# Reading an antibody interface with Gar1

The starting design is an antibody Fv set against Gar1, an H/ACA RNA-protein complex protein from the Asgard group. Every verdict on binding here comes from calculation rather than experiment, as does every structure.

Target sequence: MKKLGKVVVITNKGDLLVRTSKPIRLNSRIVNQELKTVGKAVDIIGPVSAPYIVVNTRQAEATAKKDETLYLFRSEPRQKTSRGKKAISSKKKRTKK

Starting design: VH: DVQLKQSGPGLVQPSQSLSITCTVSGFSLTDFLFHWVRQSPGKGLEWLGVITIKGTTYYNAAFISRLTISKDNSKSQVFFKMNSLQANDTGIYYCGRHDLDKGDWYWGQGTSVTVSS VL: DIQMTQTTSSLSASLGDRVTISCRASQDIEDFLNWYQQKPDGTVKLLIYYADNLASGVPSRFSGSGSGTDYSLTISNLEQEDIATYFCQQDRALPLTFGGGTKLEIK

Predicted complex (target, then binder):
């Protein structure tokens, strides 16, 4: 689990802008302090010295607020590994796409 | 200083329930997640479950049918209850405080549990 | 589940040595990897979090490295107090899972 940062902006479309101090992988799942999904990292914008992560909230389990701290983590139950279904990590999905 | 003190029985009869209380000092429960982990001779370290700041619980699927984690913020206590213990549940049970912001973990001293055959 | 493997179960070294303990994950864990020290009395302490961050109060002779599926803990300039068992643990996904441990003994 890793702290991502605080919600700085909620856009008109409901996306979150979160200040980040560290590069993250796009499509990373973003959670609140209750380990509930608030969205997915879909873009990195802003100046190189002070970037923002754009978090899409379309599949959220919980709503985030301004100034709320968000985290990189996966709280879902693991997928069954019946040989054809590994964890929903980006590694397996990237080879499909 | 941050302390997690564990209490509970050391010897349990088969099919009985295990109850452990983790009493914390030096901080408020409402800022942290609390995990339970056990260590057994045959299986090493196993994560059992977590209770979040607002009390949401997540359990290891292997234990979910017999495990309950709860807390009382006013008493600074986290509770662990596991039913239907068998001999392979023998081991050391730990509570752990997890700071999501800092990434820090602090472990209790452990509770040694022996399930007699 | 993400399986964590420490292939070396025990390791013997001399005071002042540099040792490296390896850990492998069954899938990419994206640096979500912690290292713990368990003393002979059962006391457990966090050493490294997020693959390479030194936990508060941990001596700088401890360091973490690696990425993807392969991670390492390095202890430089071994001291007597470093007699312990060292565990890796992933916190990429629930359930959290641990390596089997590497017991370090000092000659």
């Amino acid at each position: 689990m890793k702290k991502l940062g605080k919600v700085v902006v909620i856009t008109n479309k409901g996306d979150l802008l979160v200040r980040t101090s560290k590069p993250i992988r796009l499509n990373s799942r973003i959670v609140n302090q209750e380990l509930k999904t608030v969205g997915k990292a879909v873009d990195i914008i802003g100046p190189v010295s002070a970037p923002y992560i754009v978090v899409n909230t379309r599949q959220a389990e919980a709503t985030a607020k301004k100034d709320e701290t968000l985290y990189l983590f996966r709280s879902e139950p693991r997928q069954k590994t019946s040989r054809g279904k590994k964890a929903i990590s980006s590694k397996k999905k990237r080879t499909k796409k | 200083d941050v302390q997690l003190k564990q209490s509970g029985p050391g010897l349990v009869q088969p099919s009985q329930s295990l109850s452990i209380t983790c009493t914390v000092s030096g901080f408020s429960l409402t800022d942290f997640l609390f995990h339970w982990v056990r260590q057994s001779p045959g299986k090493g370290l196993e994560w059992l479950g977590v209770i979040t700041i607002k009390g949401t619980t997540y359990y290891n699927a292997a234990f979910i049918s017999r495990l309950t984690i709860s807390k009382d913020n006013s008493k600074s206590q986290v509770f662990f209850k596991m039913n239907s213990l068998q001999a392979n549940d023998t081991g050391i049970y730990y509570c752990g405080r997890h700071d999501l912001d800092k990434g820090d973990w602090y472990w209790g001293q452990g509770t040694s549990v022996t399930v007699s055959s | 589940d993400i399986q964590m493997t420490q292939t070396t179960s025990s390791l013997s070294a001399s005071l002042g040595d540099r040792v490296t303990i390896s850990c492998r994950a069954s899938q990419d864990i994206e640096d979500f990897l912690n290292w713990y020290q368990q003393k002979p009395d059962g006391t457990v302490k966090l050493l490294i979090y997020y693959a390479d961050n030194l936990a508060s109060g941990v001596p700088s002779r401890f360091s973490g490295s690696g990425s993807g599926t392969d991670y390492s803990l390095t202890i430089s300039n071994l001291e007597q107090e470093d007699i312990a068992t060292y565990f890796c643990q992933q916190d990429r996904a629930l359930p959290l899972t641990f390596g089997g441990g590497t017991k370090l003994e000092i000659k």

Numbering is sequential along each chain and follows no antibody scheme. CDR-H1 and CDR-H2 meet the target loop Q33 to L35, while CDR-H3 rests against target M1, K3 and Y71. The light chain covers target M1, K2, R25 and L72 to R74. Each variant is built on and compared with the running best, and its mutations carry forward only if it takes that place.

## Variant 1

Light-chain Q27 has no stable contact, D28 forms a salt bridge with target R25, and L94 lies against target F73 while bonding backbone to backbone with R74. What does light-chain Q27->V / D28->N / L94->D do?

Prediction: It is far inferior by the score, with no reliable placement on the target. Removing a salt bridge and putting a carboxylate beside a phenyl ring are both plausible causes.

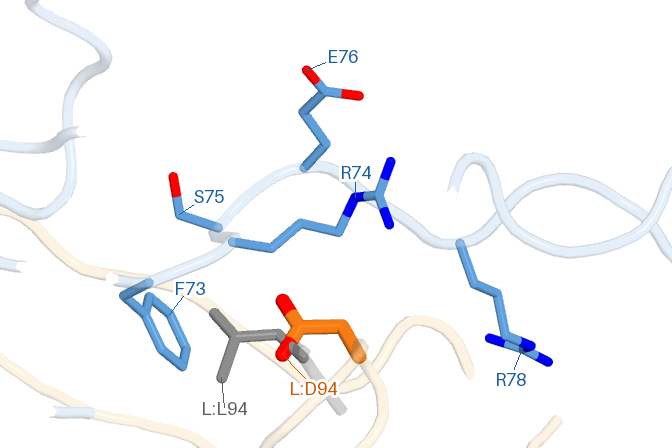
Light-chain L94->D overlaid on the earlier pose near target F73 and R74, with the old side chain gray, the new orange and target residues blue. Here and below, any dashes link polar atoms that lie close in one sampled model; some don't hold up in repeat predictions, and the text doesn't count them.

## Variant 2

Heavy-chain K54 touches target E34 and bonds to it through the backbone, while light-chain F32 contacts target M1, K2 and L72. How does heavy-chain K54->S / light-chain F32->W fare?

Prediction: It underperforms badly in silico, and its docking is uncertain. Tryptophan may be too large for this site, or serine may leave E34 less supported.

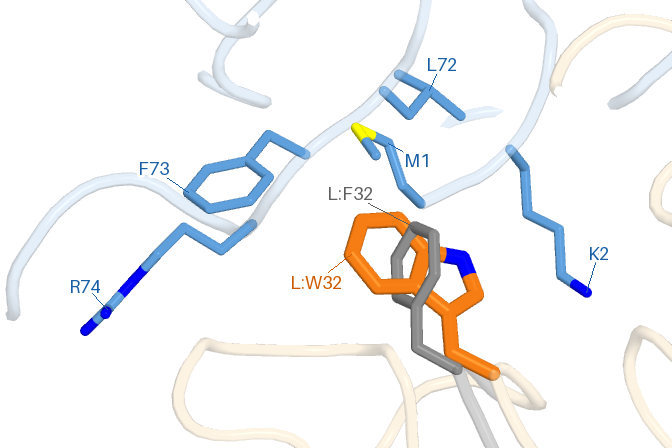
Light-chain F32->W beside target M1, K2 and L72.

## Variant 3

Heavy-chain L100 nestles among target M1, Q33 and Y71, and light-chain E30 pairs with target R25. What follows from heavy-chain L100->W / light-chain E30->Q?

Prediction: Predicted affinity is much lower, and no dependable complex emerges. The indole may crowd its neighbours, while glutamine gives up the attraction to arginine.

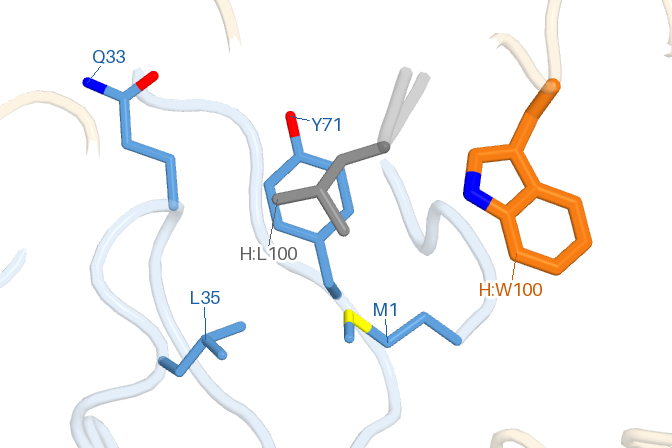
Heavy-chain L100->W overlaid on the earlier pose, with target M1, Q33 and Y71.

## Variant 4

Heavy-chain L33 leans on target L35, light-chain D28 pairs with target R25, and light-chain L96 grazes target F73. What about heavy-chain L33->I / light-chain D28->G / light-chain L96->I?

Prediction: The set is predicted to be damaging. The binder shifts, heavy-chain I33 only brushes target M1, Q33 and L35, and neither new light-chain residue holds a contact. The lost salt bridge and looser packing could each contribute.

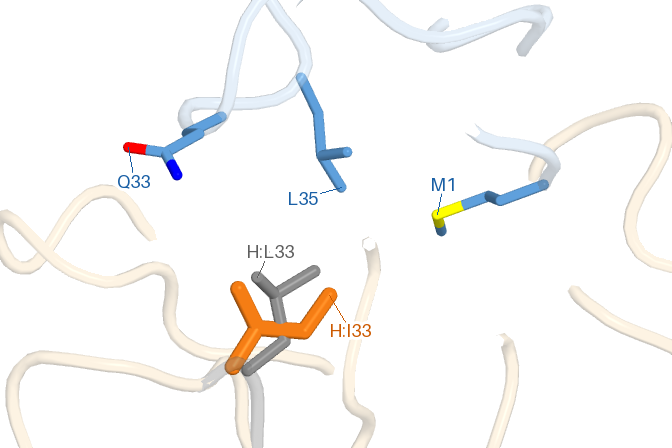
Heavy-chain L33->I near target M1, Q33 and L35.

## Variant 5

Heavy-chain K54 meets target E34, heavy-chain D101 touches target K3 and hydrogen-bonds to Y71, and light-chain A93 contacts target R74. How does heavy-chain K54->Y / heavy-chain D101->M / light-chain A93->I compare?

Prediction: By the score it is far inferior, and the binder cannot be placed with confidence. Methionine probably cannot replace aspartate's hydrogen bond, though added bulk at the other sites may also matter.

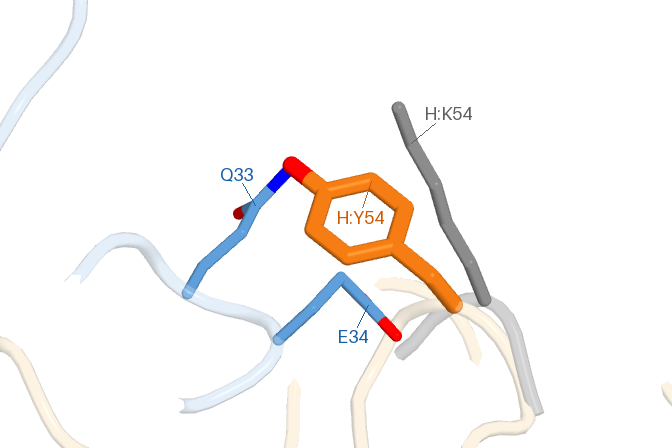
Heavy-chain K54->Y overlaid on the earlier pose beside target Q33 and E34.

## Variant 6

Heavy-chain I53 rests on target Q33. Light-chain R92 shares a backbone hydrogen bond with target R74, their positive charges close together. What does heavy-chain I53->K / light-chain R92->L do?

Prediction: It outperforms the starting design in silico and becomes the running best. In a shifted pose, heavy-chain K53 hydrogen-bonds to Q33. Light-chain L92 keeps the backbone bond and lies along R74, although light-chain A93 loses its packing there. Relief of charge repulsion is a likely reason, but neither mutation is isolated here.

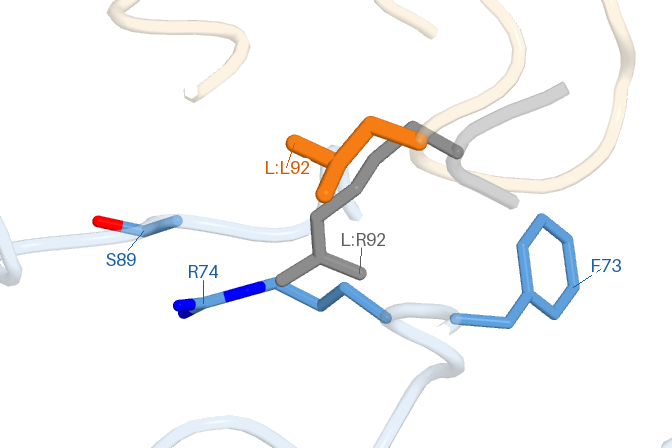
Light-chain R92->L beside target F73 and R74.

## Variant 7

Heavy-chain K102 has no lasting target contact, and light-chain L92 lies along target R74. What comes of heavy-chain K102->E / light-chain L92->Y?

Prediction: The pair is predicted to be tolerated, leaving the running best unchanged. The pose moves, but heavy-chain E102 stays unengaged and tyrosine keeps both the packing and the backbone bond. Position 92 seems to accept uncharged side chains of different sizes.

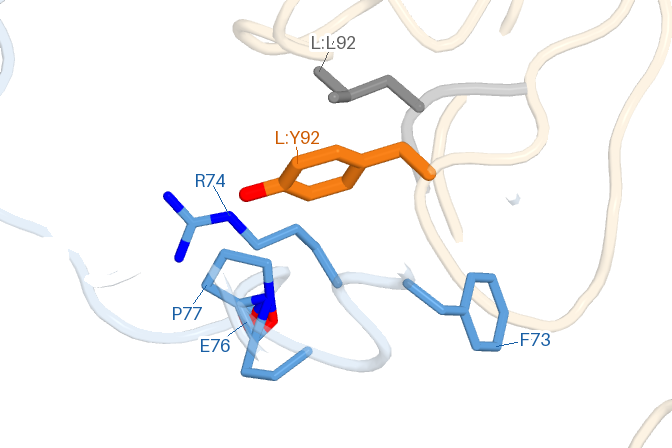
Light-chain L92->Y near target F73, R74 and P77.

## Variant 8

Heavy-chain K53 and D101 hydrogen-bond to target Q33 and Y71 respectively, and light-chain D28 pairs with target R25. How does heavy-chain K53->T / heavy-chain D101->Q / light-chain D28->E fare?

Prediction: Predicted affinity is lower, and the binder shifts. Heavy-chain T53 touches Q33 and bonds to target E34, but Q101 loses the Y71 bond and the contact with target K3. Light-chain E28 disengages. Keeping a charge may not suffice when side-chain length changes.

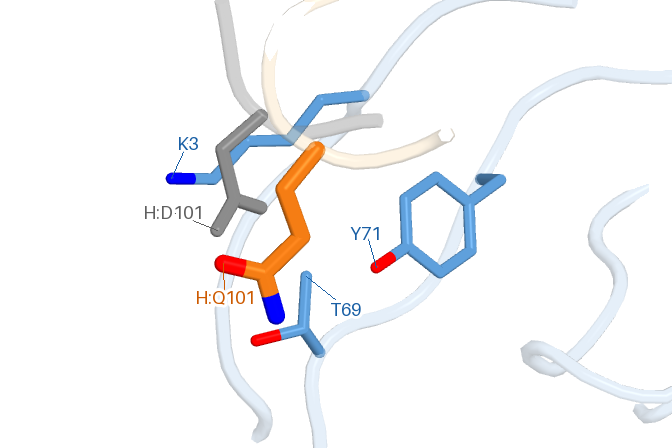
Heavy-chain D101->Q with target K3, T69 and Y71.

## Variant 9

Heavy-chain L100 and D101 together cover target M1, K3, Q33 and Y71, while light-chain A93 skims target F73 and R74. What about heavy-chain L100->F / heavy-chain D101->Y / light-chain A93->T?

Prediction: This is predicted to be severely damaging, with no trustworthy binding geometry. Adjacent aromatic rings may overfill the space around Y71, and the negative charge near K3 is gone.

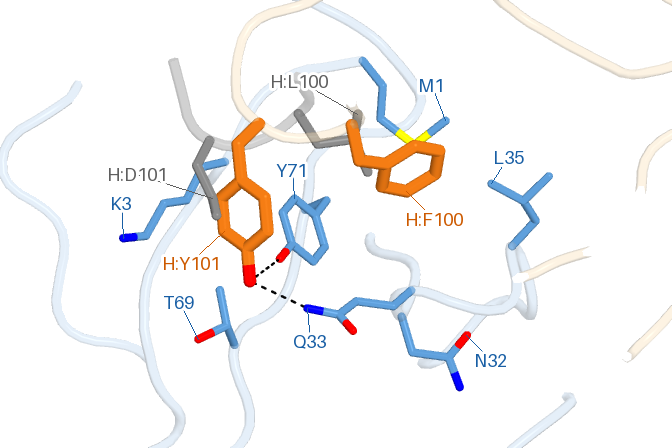
Heavy-chain L100->F / D101->Y among target M1, K3, Q33 and Y71.

## Variant 10

Heavy-chain H98 contacts target M1. Light-chain E30 touches target R25 and now forms a salt bridge with R74, which light-chain A93 skims. What follows from heavy-chain H98->E / light-chain E30->Y / light-chain A93->E?

Prediction: The variant underperforms in silico. Both new glutamates make only glancing contact. Light-chain Y30 lies against both arginines and hydrogen-bonds to R74, but its salt bridge is gone, as is that between light-chain D28 and R25. These arginines appear to prefer well-placed acidic partners.

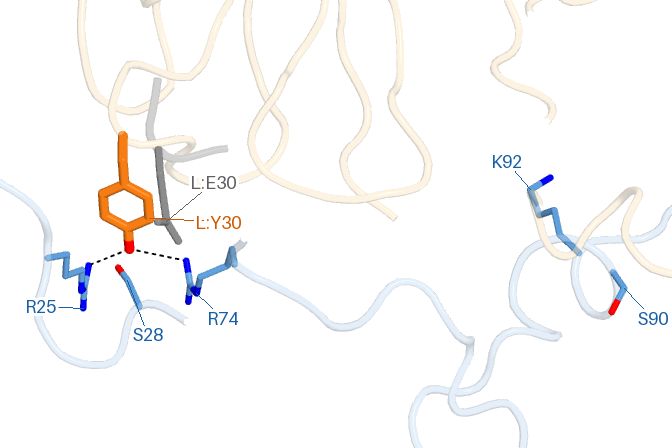
Light-chain E30->Y near target R25, S28 and R74.

## Variant 11

Heavy-chain T56 hydrogen-bonds to target E34, heavy-chain Y59 has no regular contact, and heavy-chain L100 meets target M1, Q33 and Y71. How does heavy-chain T56->R / Y59->T / L100->I compare?

Prediction: Predicted affinity is much higher, making this the running best. Heavy-chain I100 keeps the same partners, T59 grazes target Q79, and R56 lies against target E34 and K36 despite nearby positive charges on target K36 and R78. As the pose shifts, heavy-chain T52 gains packing against target L35, heavy-chain Y58 bonds to its backbone, and light-chain A93 regains target R74. A better overall fit may explain the gain, which cannot be assigned to one mutation.

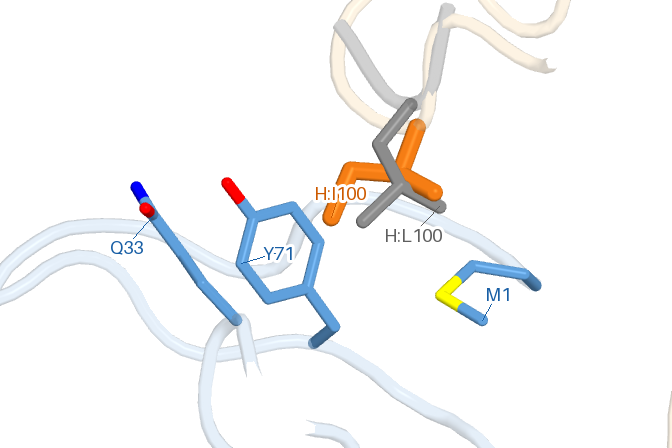
Heavy-chain L100->I with target M1, Q33 and Y71, the old binder overlaid on the new pose.

## Variant 12

Light-chain F32 sits against target M1, K2 and L72. What does light-chain F32->I do alone?

Prediction: It is predicted to be advantageous and joins the running best. Isoleucine keeps those partners, and light-chain E30 gains hydrogen bonds to target S28 and the R25 backbone. Light-chain Y50 trades a bond to target K2 for one to the M1 backbone. The smaller side chain probably lets its neighbours settle closer.

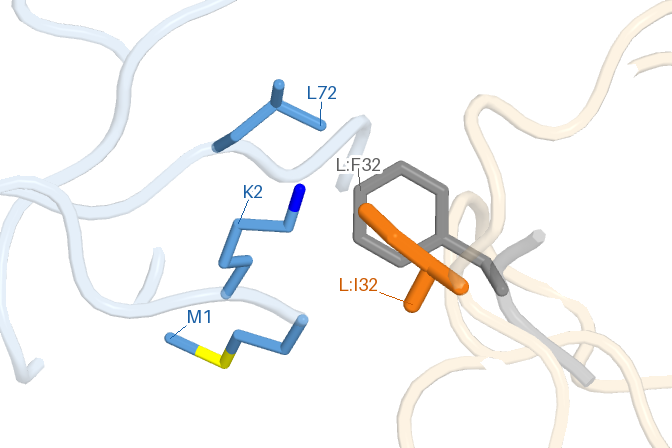
Light-chain F32->I against target M1, K2 and L72.

## Variant 13

Heavy-chain K53 bonds to target Q33, light-chain Q27 brushes target R74, and light-chain D91 touches target M1 and bonds to its backbone. What comes of heavy-chain K53->R / light-chain Q27->Y / light-chain D91->E?

Prediction: It is level by the score and is not kept. The Q33 and M1 bonds persist, and light-chain Y27 bonds to R74. Losses may offset that addition: light-chain E91 gives up packing against M1, light-chain I32 and L92 leave target L72, and light-chain E30 loses its bond to the target R25 backbone.

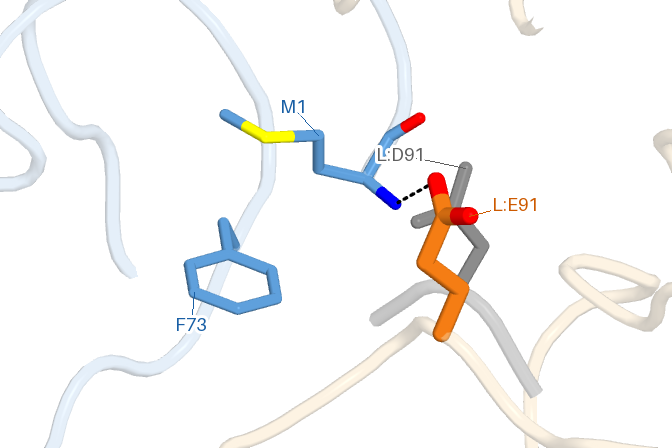
Light-chain D91->E beside target M1 and F73.

## Variant 14

Heavy-chain T52 hydrogen-bonds to target E34 and fits against both E34 and L35. How does heavy-chain T52->N fare?

Prediction: Predicted affinity falls sharply. Asparagine bonds to the E34 backbone but loses the packing, and heavy-chain K54 loses its backbone bond to E34. Threonine's compact pairing of hydroxyl and methyl groups seems to organize this patch.

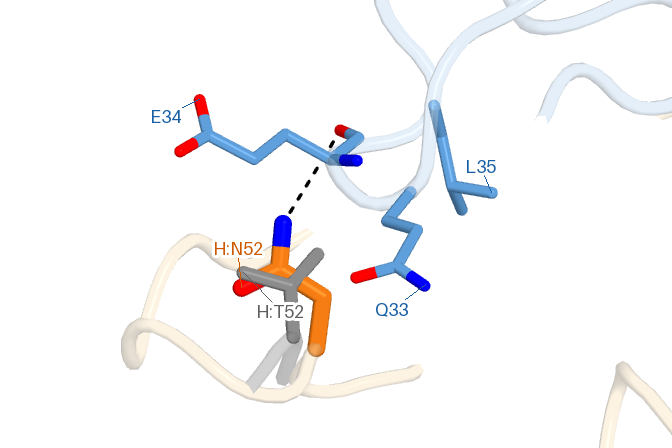
Heavy-chain T52->N at target Q33, E34 and L35.

## Variant 15

Heavy-chain K53 offers a hydrogen bond to target Q33. What follows from heavy-chain K53->L?

Prediction: The mutation is predicted to be tolerated, and the running best stands. Leucine replaces the bond with packing against Q33, suggesting that this hydrogen bond is dispensable.

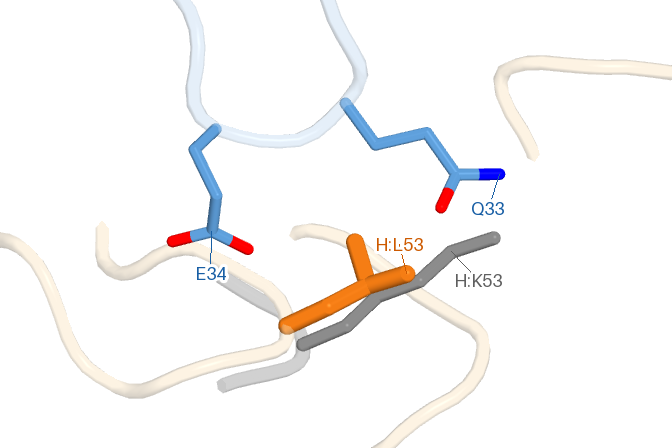
Heavy-chain K53->L near target Q33 and E34.

## Variant 16

Heavy-chain R56 lies against target K36, close to its like charge. What does heavy-chain R56->K do?

Prediction: Predicted affinity is about the same, so arginine stays. Lysine still touches K36 without the close approach of charges, which suggests that any repulsion there costs little.

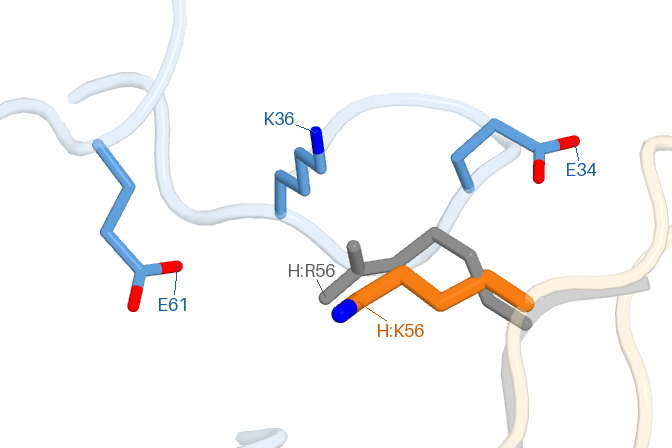
Heavy-chain R56->K with target E34, K36 and E61.

## Variant 17

Heavy-chain I100 contacts target M1, Q33 and Y71. Light-chain E30 pairs with target R25, bonds to its backbone and to S28, and touches L72. How does heavy-chain I100->H / light-chain E30->S compare?

Prediction: It underperforms heavily in silico, leaving no convincing docked arrangement. Polar histidine may suit the largely nonpolar site poorly, and short, neutral serine is unlikely to sustain glutamate's network.

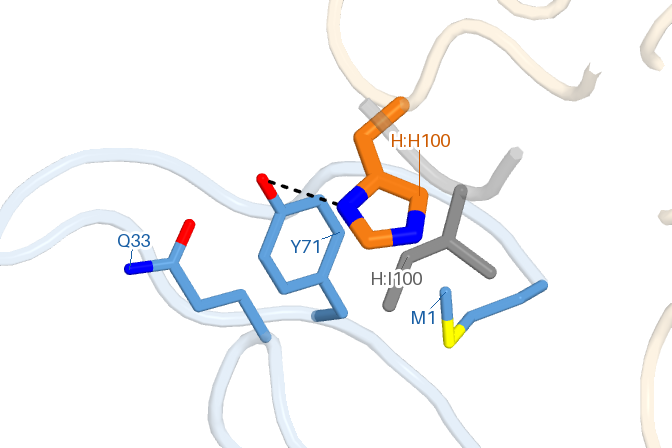
Heavy-chain I100->H among target M1, Q33 and Y71.

## Variant 18

Heavy-chain L33 makes a hydrophobic contact with target L35. What comes of heavy-chain L33->W?

Prediction: The variant is far inferior by the score. Tryptophan touches target M1 and L35 and bonds to the Q33 backbone, and the shifted light chain gains contacts with target R74 and L35. However, heavy-chain T52 loses its L35 packing, heavy-chain Y58 its bond to the L35 backbone, and light-chain E30 its bond to the target R25 backbone. The large ring probably displaces interactions worth more than those it adds.

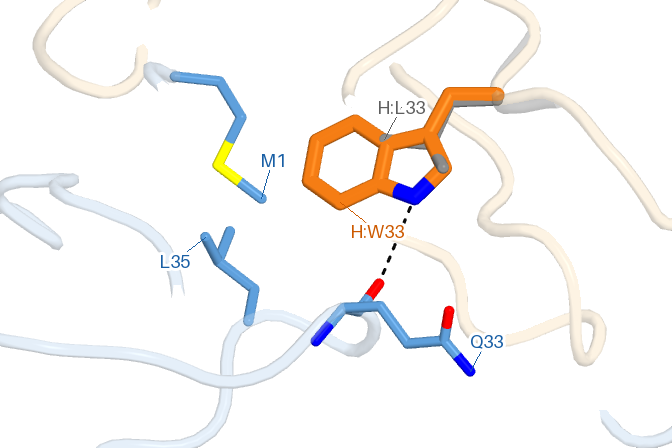
Heavy-chain L33->W with target M1, Q33 and L35, the old binder overlaid on the new pose.

## The overall best

Variant 12 is the overall best, with a confidently modelled interface and much higher predicted affinity than the start. It carries heavy-chain I53->K / T56->R / Y59->T / L100->I and light-chain F32->I / R92->L.

Final design: VH: DVQLKQSGPGLVQPSQSLSITCTVSGFSLTDFLFHWVRQSPGKGLEWLGVITKKGRTYTNAAFISRLTISKDNSKSQVFFKMNSLQANDTGIYYCGRHDIDKGDWYWGQGTSVTVSS VL: DIQMTQTTSSLSASLGDRVTISCRASQDIEDILNWYQQKPDGTVKLLIYYADNLASGVPSRFSGSGSGTDYSLTISNLEQEDIATYFCQQDLALPLTFGGGTKLEIK

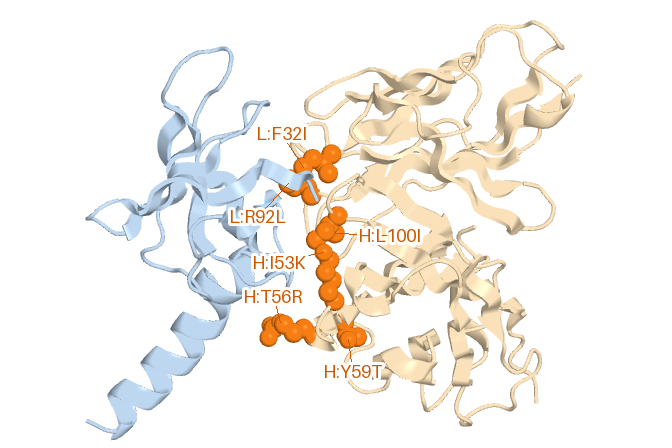
The whole final complex, target pale blue and binder pale orange, with side chains that differ from the start as orange spheres.

## What Gar1 wants from a binder

The clearest lessons come from single mutations. At target E34 and L35, the predictions favor threonine over asparagine at heavy-chain 52 and leucine over tryptophan at heavy-chain 33, preserving the hydrogen bonds from heavy-chain K54 and Y58. Against target M1, K2 and L72, they favor isoleucine over phenylalanine at light-chain 32.

Combined mutations point, less certainly, to an aliphatic residue at heavy-chain 100, aspartate at heavy-chain 101 near target K3 and Y71, and glutamate at light-chain 30 facing target R25. Beside target F73 and R74, the predictions favor uncharged residues at light-chain 92 and 94, whose backbones bond to R74, while light-chain D91 holds target M1. Heavy-chain 53 accepts lysine or leucine, and heavy-chain 56 accepts arginine or lysine.

The predictions argue against rings at heavy-chain 100, excess bulk at heavy-chain 33, and removing the acids that face the target's basic residues. Every variant that replaces light-chain D28 also fares worse, although it is never changed alone and makes no steady contact in the final complex.